A glutamine on a helix of the target, 4-oxalocrotonate tautomerase from Pseudomonadota, stood out in the binding site: it formed hydrogen bonds with the backbone of three residues of the starting 65-residue minibinder. All structures and effects described here came from computation, and none from laboratory measurement.

Target sequence: MAHHNRRTPSHTSQTRRRHMPTLRVELLEGRTPEQKKALVRALTQAVVDTLGSKPESVDVLLFDIKRQDWATGGQLWSERS

Starting binder: SPDDEIEVEVRTLSDGDLLVRMRMYDRNGNPVVAELRITESGEVRVRRVRENTPFPLPGDDVEDE

Co-folded model of the target and the binder:
């Protein structure tokens, strides 16, 4: 099961061309700091390339979620193996 | 707003790698899908960008090995 991480558009934008994208990303616990660093850089770059945003305007929030707090198909990840 | 919709899916593979898919719309309204694989050391292995690539179902996870 893939999880959809959606960014809610900023309500503070007064122009149609100004975007303040904030990506909310749920991660299952156990990712390394190097993986998180690479992830935020890759996500930021993809937004910049696609939307024309300035890198400085892209916020990425990573949510580390414990296996006991994340279920797929009605089963917690802590219940797997 | 629909003009800012960005979807991100991150899947932890059995070897600890991350599989990342982003779905966005560019400035012309065209859909863009970016896929990458990120190792535990932070190395990014670039994947092809495909609009119609299906995601694995949880029971069909081919990344188990």
């Amino acid at each position: 099961m893939a999880h959809h991480n959606r960014r809610t558009p900023s309500h503070t934008s007064q122009t149609r061309r100004r975007h303040m994208p904030t990506l909310r990303v749920e991660l299952l616990e156990g990712r390394t700091p190097e993986q998180k660093k690479a992830l935020v850089r890759a996500l930021t770059q993809a937004v910049v390339d696609t939307l024309g945003s300035k890198p400085e305007s892209v916020d990425v929030l990573l949510f580390d979620i414990k296996r006991q707090d994340w279920a797929t198909g009605g089963q917690l990840w802590s219940e797997r193996s | 707003s629909p003009d800012d919709e960005i979807e991100v899916e991150v899947r932890t593979l059995s070897d600890g790698d991350l599989l990342v898919r982003m779905r966005m719309y560019d400035r012309n309204g065209n859909p863009v899908v970016a896929e990458l694989r990120i190792t535990e050391s932070g190395e990014v292995r670039v994947r092809r960008v495909r609009e119609n690539t299906p995601f694995p179902l949880p029971g069909d996870d081919v990344e188990d090995e």

That glutamine was target Q35. The binder's first three strands covered its helix, including target L39, A42, L43, A46 and T50, and reached target L23, V25 and L27 on a nearby strand. Each step altered the baseline, the best design up to that point. Residues below are the binder's unless marked as the target's.

## Step 1: M22I, T39N and V44F

M22 lay against target L43 and A46, the T39 backbone bonded to target Q35, and V44 grazed target A38. The predicted effect of replacing them was neutral. I22 met target L23 and L43, F44 reached target A42 and Q45, and positions 39 and 40 lost their backbone bonds. Gains may have offset losses, and the starting design remained the baseline.

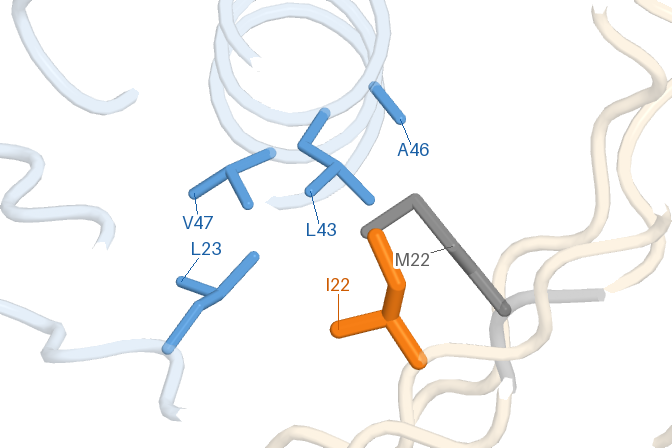
M22I with target L23, L43, A46 and V47, showing the old side chain in gray, the new in orange and target residues in blue. Here and below, any dashes link polar atoms that lie close in one sampled model; the discussion ignores those that don't recur across predictions.

## Step 2: L18K and E40I

L18 rested on target R31 and Q35, while E40 touched target T32 and Q35 and bonded to the threonine through its backbone. These substitutions were expected to reduce affinity greatly and were dropped. No reliable binding arrangement emerged, though a lysine beside target R31 could have caused charge repulsion.

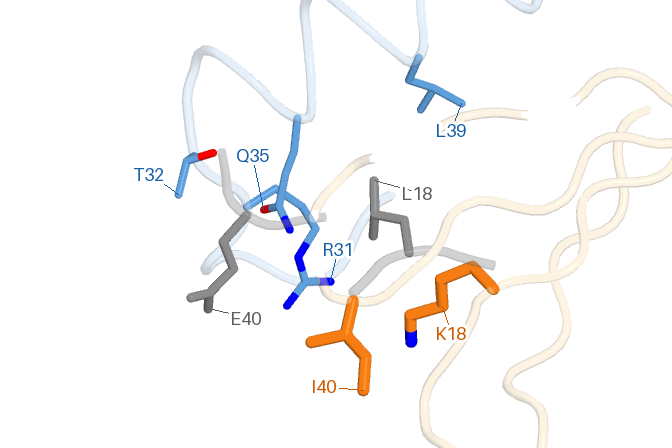
L18K and E40I with target R31, T32, Q35 and L39.

## Step 3: D17E, Y25R and V32K

D17 brushed target Q35, Y25 skimmed target T50 and L51, and V32 sat on target T50. Predicted affinity hardly moved, so the baseline stood. The binder shifted, but K32 still met target T50, perhaps using lysine's hydrocarbon stem in place of valine.

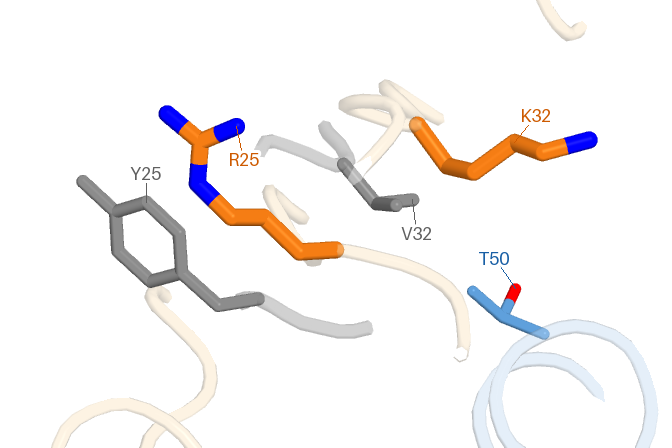
Y25R and V32K with target T50.

## Step 4: M22Q and E40A

Glutamine replaced the methionine on target L43 and A46, and alanine the glutamate on target T32 and Q35. With a neutral predicted effect, the pair was not kept. Q22 touched target L43 and hydrogen-bonded to its backbone, possibly compensating for lost nonpolar contact. A40 retained the bond to target T32, which used only the binder's main chain.

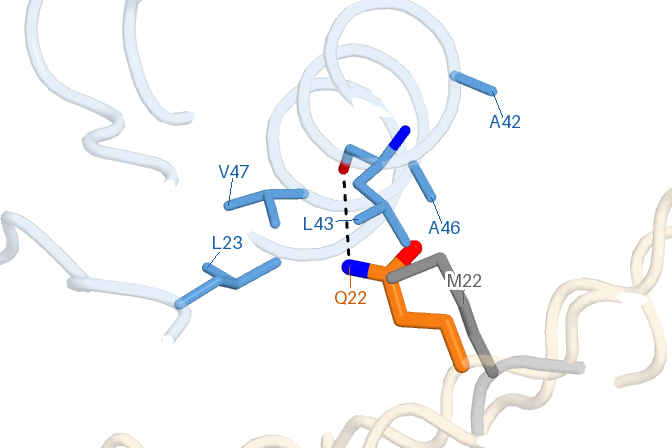
M22Q with target L23, A42, L43, A46 and V47.

## Step 5: D4E and R27L

Both loop residues were peripheral, D4 near target H19 and R27 near target R17, T50 and L51. The substitutions were expected to leave affinity about the same and were set aside. Although the binder moved, neither new side chain made firm contact, which probably explained the indifference.

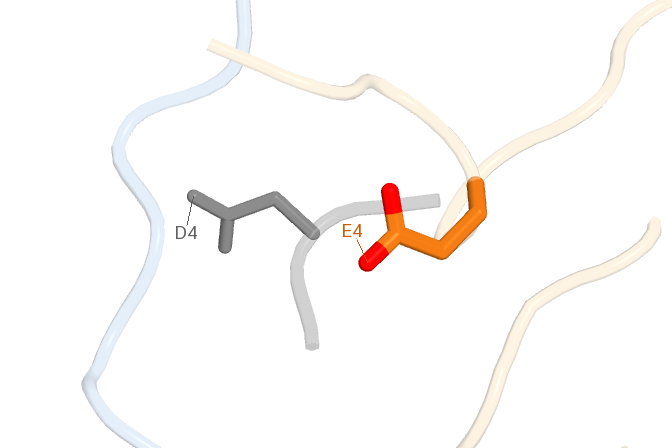
D4E, with the old binder overlaid on the new pose.

## Step 6: D4E and E9H

D4E, beside target H19, was now paired with a substitution of E9, which grazed target N5. Again the predicted effect was neutral and the baseline held. E4 settled against target H19 and M24 reached target L51, but L18 left target R31 and E40 lost its bond to target T32, an apparently even trade.

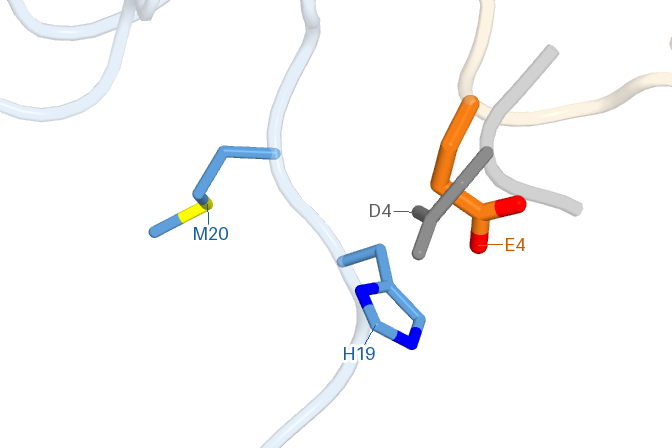
D4E with target H19 and M20, the old binder overlaid on the new pose.

## Step 7: E9T and V46P

E9 had only its glancing contact with target N5, and V46, on the fourth strand, had no lasting partner. No change in affinity was expected, and neither substitution was retained. V10 gained contact with target V25, but both new residues stayed off the target, suggesting that these positions contributed little.

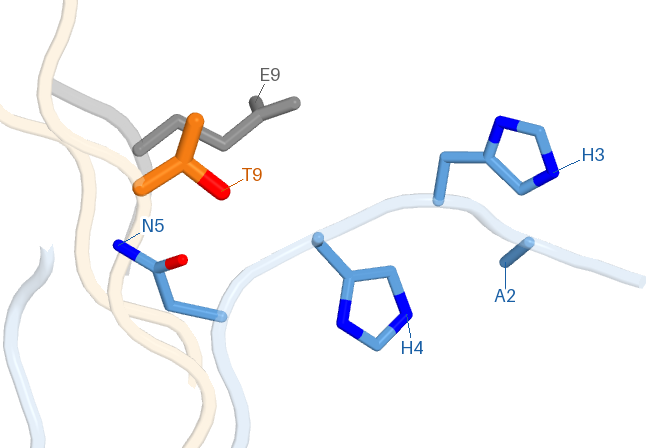
E9T with target A2, H3, H4 and N5.

## Step 8: I6Q, E40R and P58I

I6 leaned on target L23, E40 met target T32 and Q35, and P58 brushed target T72. The predicted effect was negative, and the set was discarded. The binder could not be placed with confidence, leaving the cause uncertain, although polar glutamine may have been a poor partner for leucine.

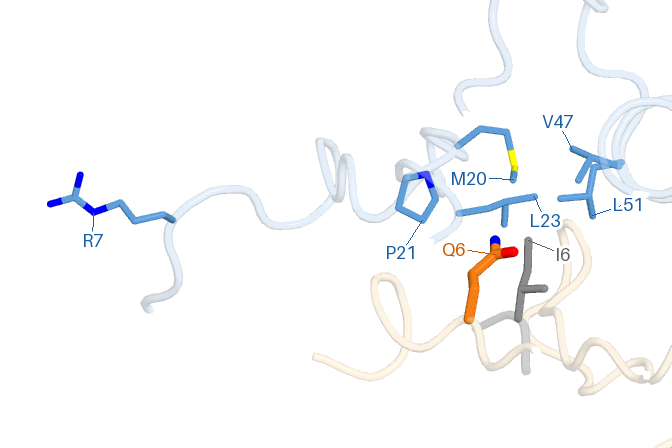
I6Q with target R7, M20, P21, L23, V47 and L51.

## Step 9: D3L, L36M and E40P

D3 skimmed target H19, L36 covered target A42, and E40 lay against target T32 and Q35. Together the substitutions were expected to enhance affinity, and all three entered the baseline. L3 had no stable partner, M36 stayed on target A42, and P40 kept the backbone bond to target T32. These contacts did not explain the gain, though proline might have stiffened the loop.

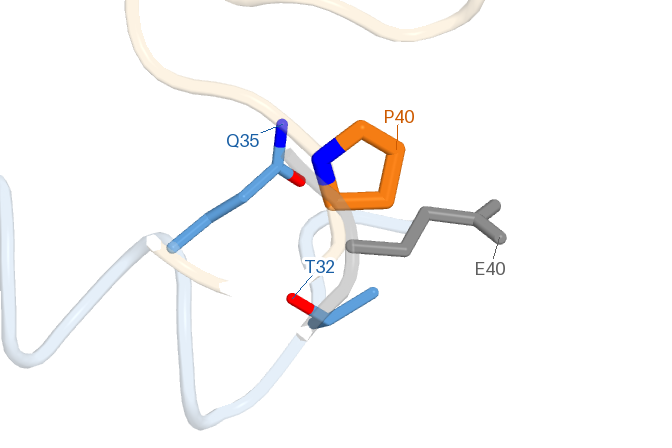
E40P with target T32 and Q35.

## Step 10: E5R and D64E

Neither E5 nor D64, in loops near the binder's ends, consistently touched the target. Predicted affinity matched that of the new baseline, which stayed in place. R5 remained free and E64 only grazed target S81, so both probably lay too far out to matter.

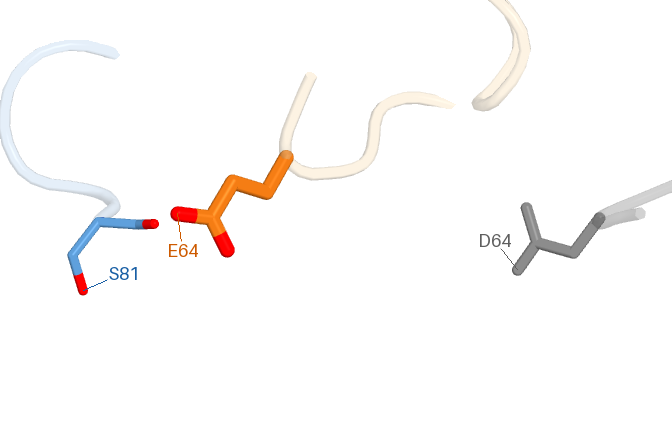
D64E with target S81, the old binder overlaid on the new pose.

## Step 11: G42N and P58L

G42 lightly touched target E34, Q35 and A38, whereas P58 now had no steady partner. A strongly negative predicted effect ruled out the pair. No dependable complex was obtained. Asparagine may have crowded the helix or disfavored a backbone shape open to glycine, but position 58 had also changed in step 8 and could have contributed.

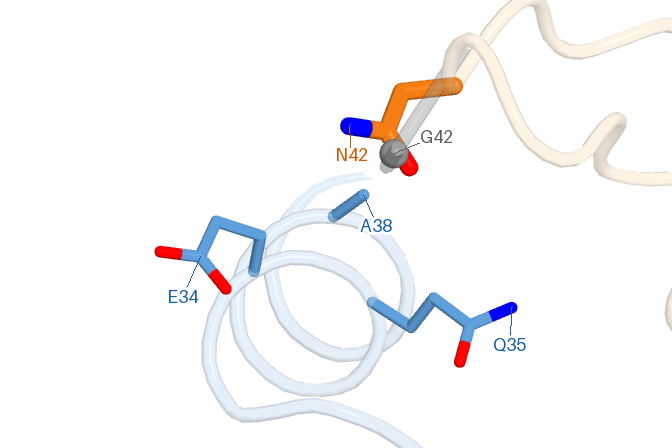
G42N with target E34, Q35 and A38.

## Step 12: Y25F and P40N

Y25 bordered target T50 and L51, and P40 held the backbone bond to target T32. The substitutions were expected to make little difference to affinity and were not adopted. That bond disappeared and M24 left target A46 and V47, while I6, V8 and V10 gained target P21, L23 and L39, respectively. The shifted binder seemingly recovered along one edge what it lost elsewhere.

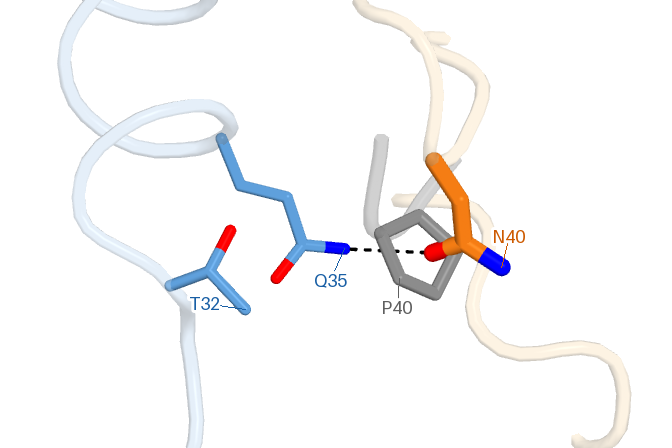
P40N with target T32 and Q35.

## Step 13: V8W and S41K

V8 now rested on target L43, and S41 brushed target E34. The predicted effect was neutral, leaving the baseline intact. W8 lay against target L23 and R24 and bonded to the arginine's backbone, while K41 stayed peripheral. The binder appeared to accommodate the large ring by moving, at the cost of contacts from I6 and M22.

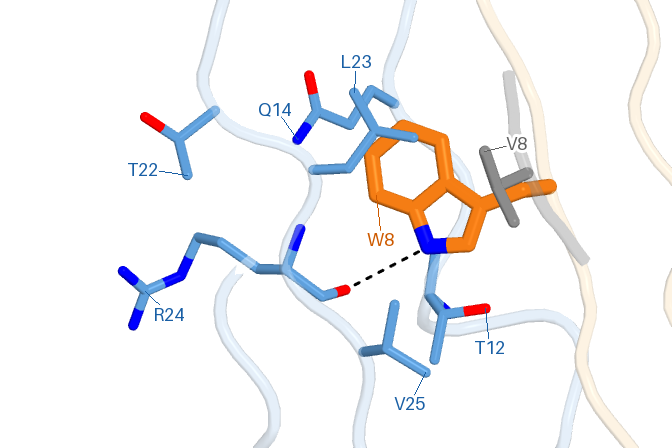
V8W with target T12, Q14, T22, L23, R24 and V25, the old binder overlaid on the new pose.

## Step 14: R11S and S41N

R11 made no lasting contact, and S41 just reached target E34. Affinity was expected to stay level, so neither substitution was carried forward. The new residues were equally uninvolved, and an added hydrogen bond from T12 to target R31 seemed to bring little.

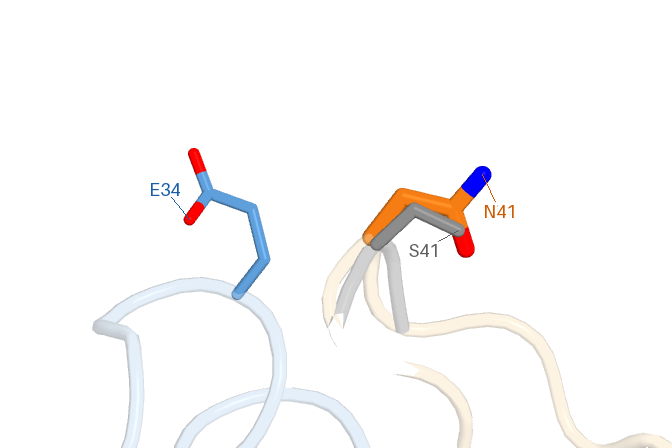
S41N with target E34.

## Step 15: A34Y and V46T

Neither A34, on the third strand, nor V46 had a steady partner on the target. This pair was expected to enhance affinity greatly and joined the baseline. Y34 lay against target A46 and hydrogen-bonded to target T50, whereas T46 stayed free. Tyrosine was thus the likelier contributor, its ring suiting alanine and its hydroxyl threonine, although it was never tested alone.

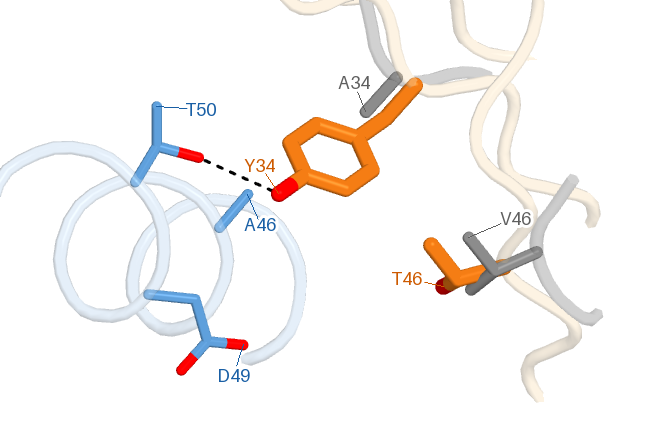
A34Y and V46T with target A46, D49 and T50.

## Step 16: L3D, Y34K and P40E

L3, now on target P21, and P40, bonded to target T32, reverted to their starting identities, while lysine replaced the tyrosine on target A46 and T50. The predicted effect was negative, and the baseline was kept. D3 and E40 preserved those contacts, but K34 merely skimmed target A46, D49 and T50. Losing the ring and its hydrogen bond was a plausible cause, alongside the reversions.

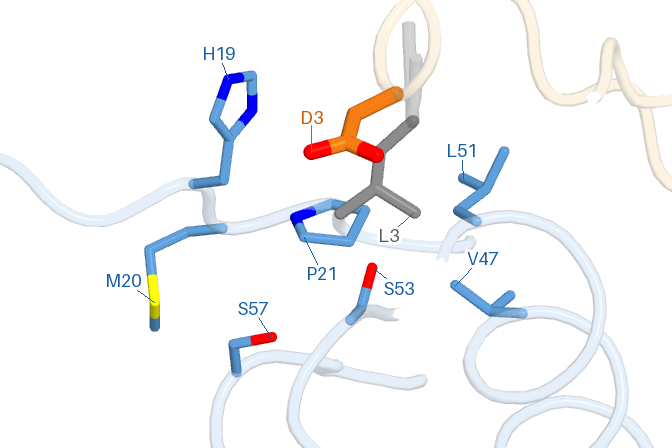
L3D with target H19, M20, P21, V47, L51, S53 and S57.

## Step 17: V8G and I38V

V8 touched target L43, and I38 nestled among target Q35, A38 and L39. Shortening both was expected to reduce affinity sharply, and the variant was dropped. G8 had no stable contact, and V38 held only target Q35. Both truncations probably left nonpolar surface uncovered, and glycine may also have loosened the first strand.

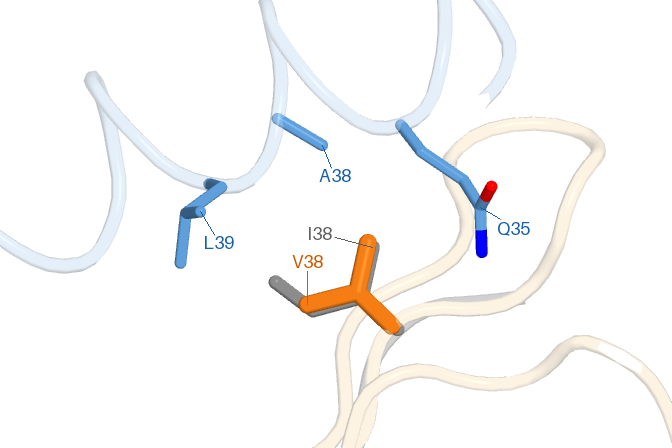
I38V with target Q35, A38 and L39.

## Step 18: Y25F and I38H

Y25 grazed target L51, while I38 contacted target Q35, A38 and L39. The predicted effect was strongly negative, so the baseline stood. H38 turned to target R31 and Q35, and the displaced binder lost contacts from V8 to target L43 and from V10 to target L27. Since Y25F had been tolerated in step 12, the likelier cause was a polar ring where isoleucine had fitted.

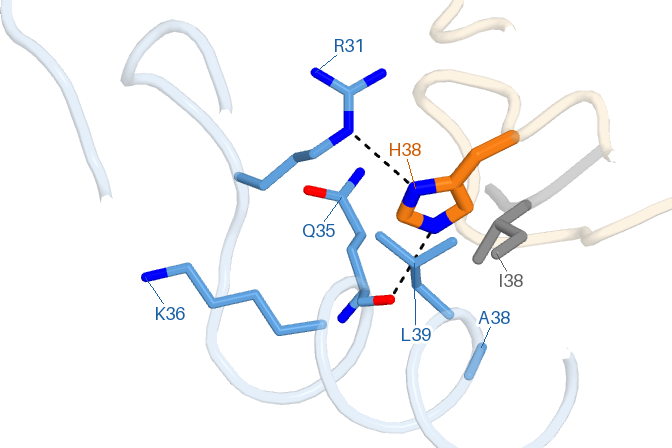
I38H with target R31, Q35, K36, A38 and L39.

## Step 19: S1D, M24F and P40A

S1 brushed target R18, M24 spanned target A46, V47 and T50, and P40 bonded to target T32. The substitutions were expected to reduce affinity and were not kept. D1 had no steady partner, F24 exchanged target A46 for target L51, and A40 retained the bond. A rigid ring may have fitted less well than methionine, or the loop may have slackened without proline.

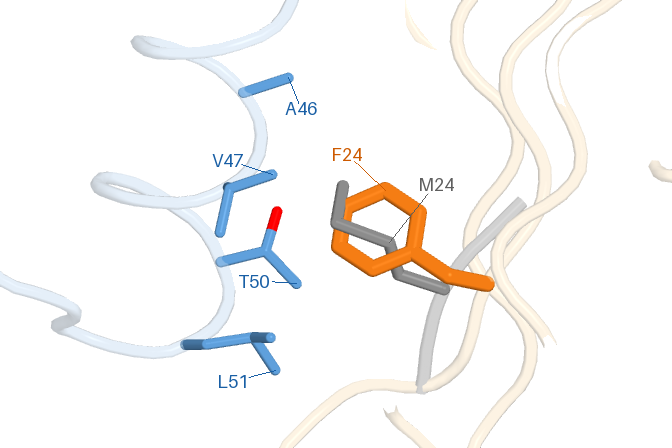
M24F with target A46, V47, T50 and L51.

## The resulting design

The best design came from step 15 and carried D3L, A34Y, L36M, E40P and V46T. Its interface was modelled with confidence, and the predicted effect relative to the start was strongly positive.

Final binder: SPLDEIEVEVRTLSDGDLLVRMRMYDRNGNPVVYEMRITPSGEVRTRRVRENTPFPLPGDDVEDE

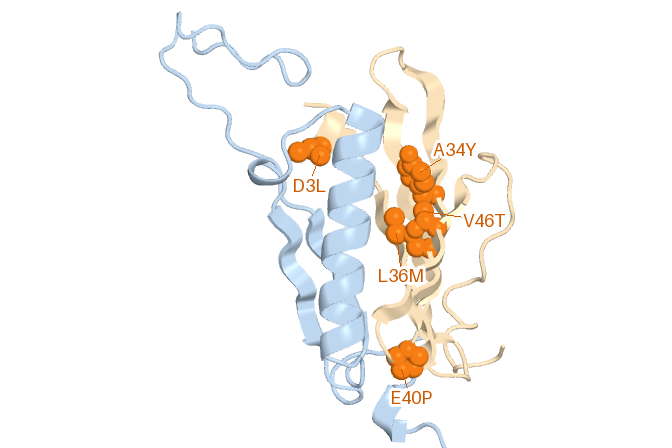
The final complex, with the target pale blue, the binder pale orange and side chains that differ from the start as orange spheres.

The predictions favored a nonpolar sheet face over the target helix: V20 and I38 on target L39, V8, M22 and M36 around target L43, and flexible M24 near target V47. They also favored polar anchors at both ends, with the backbones of G16 and I38 bonded to target Q35, that of P40 to target T32, and a tyrosine at position 34 covering target A46 while bonding to target T50.

Substitutions always came in groups, so individual preferences remained inferences. Position 22 tolerated glutamine, and position 8 tryptophan. The predictions disfavored designs with a smaller or polar residue at 38, glycine at 8, lysine at 18 or 34, glutamine at 6, phenylalanine at 24, or asparagine in place of G42.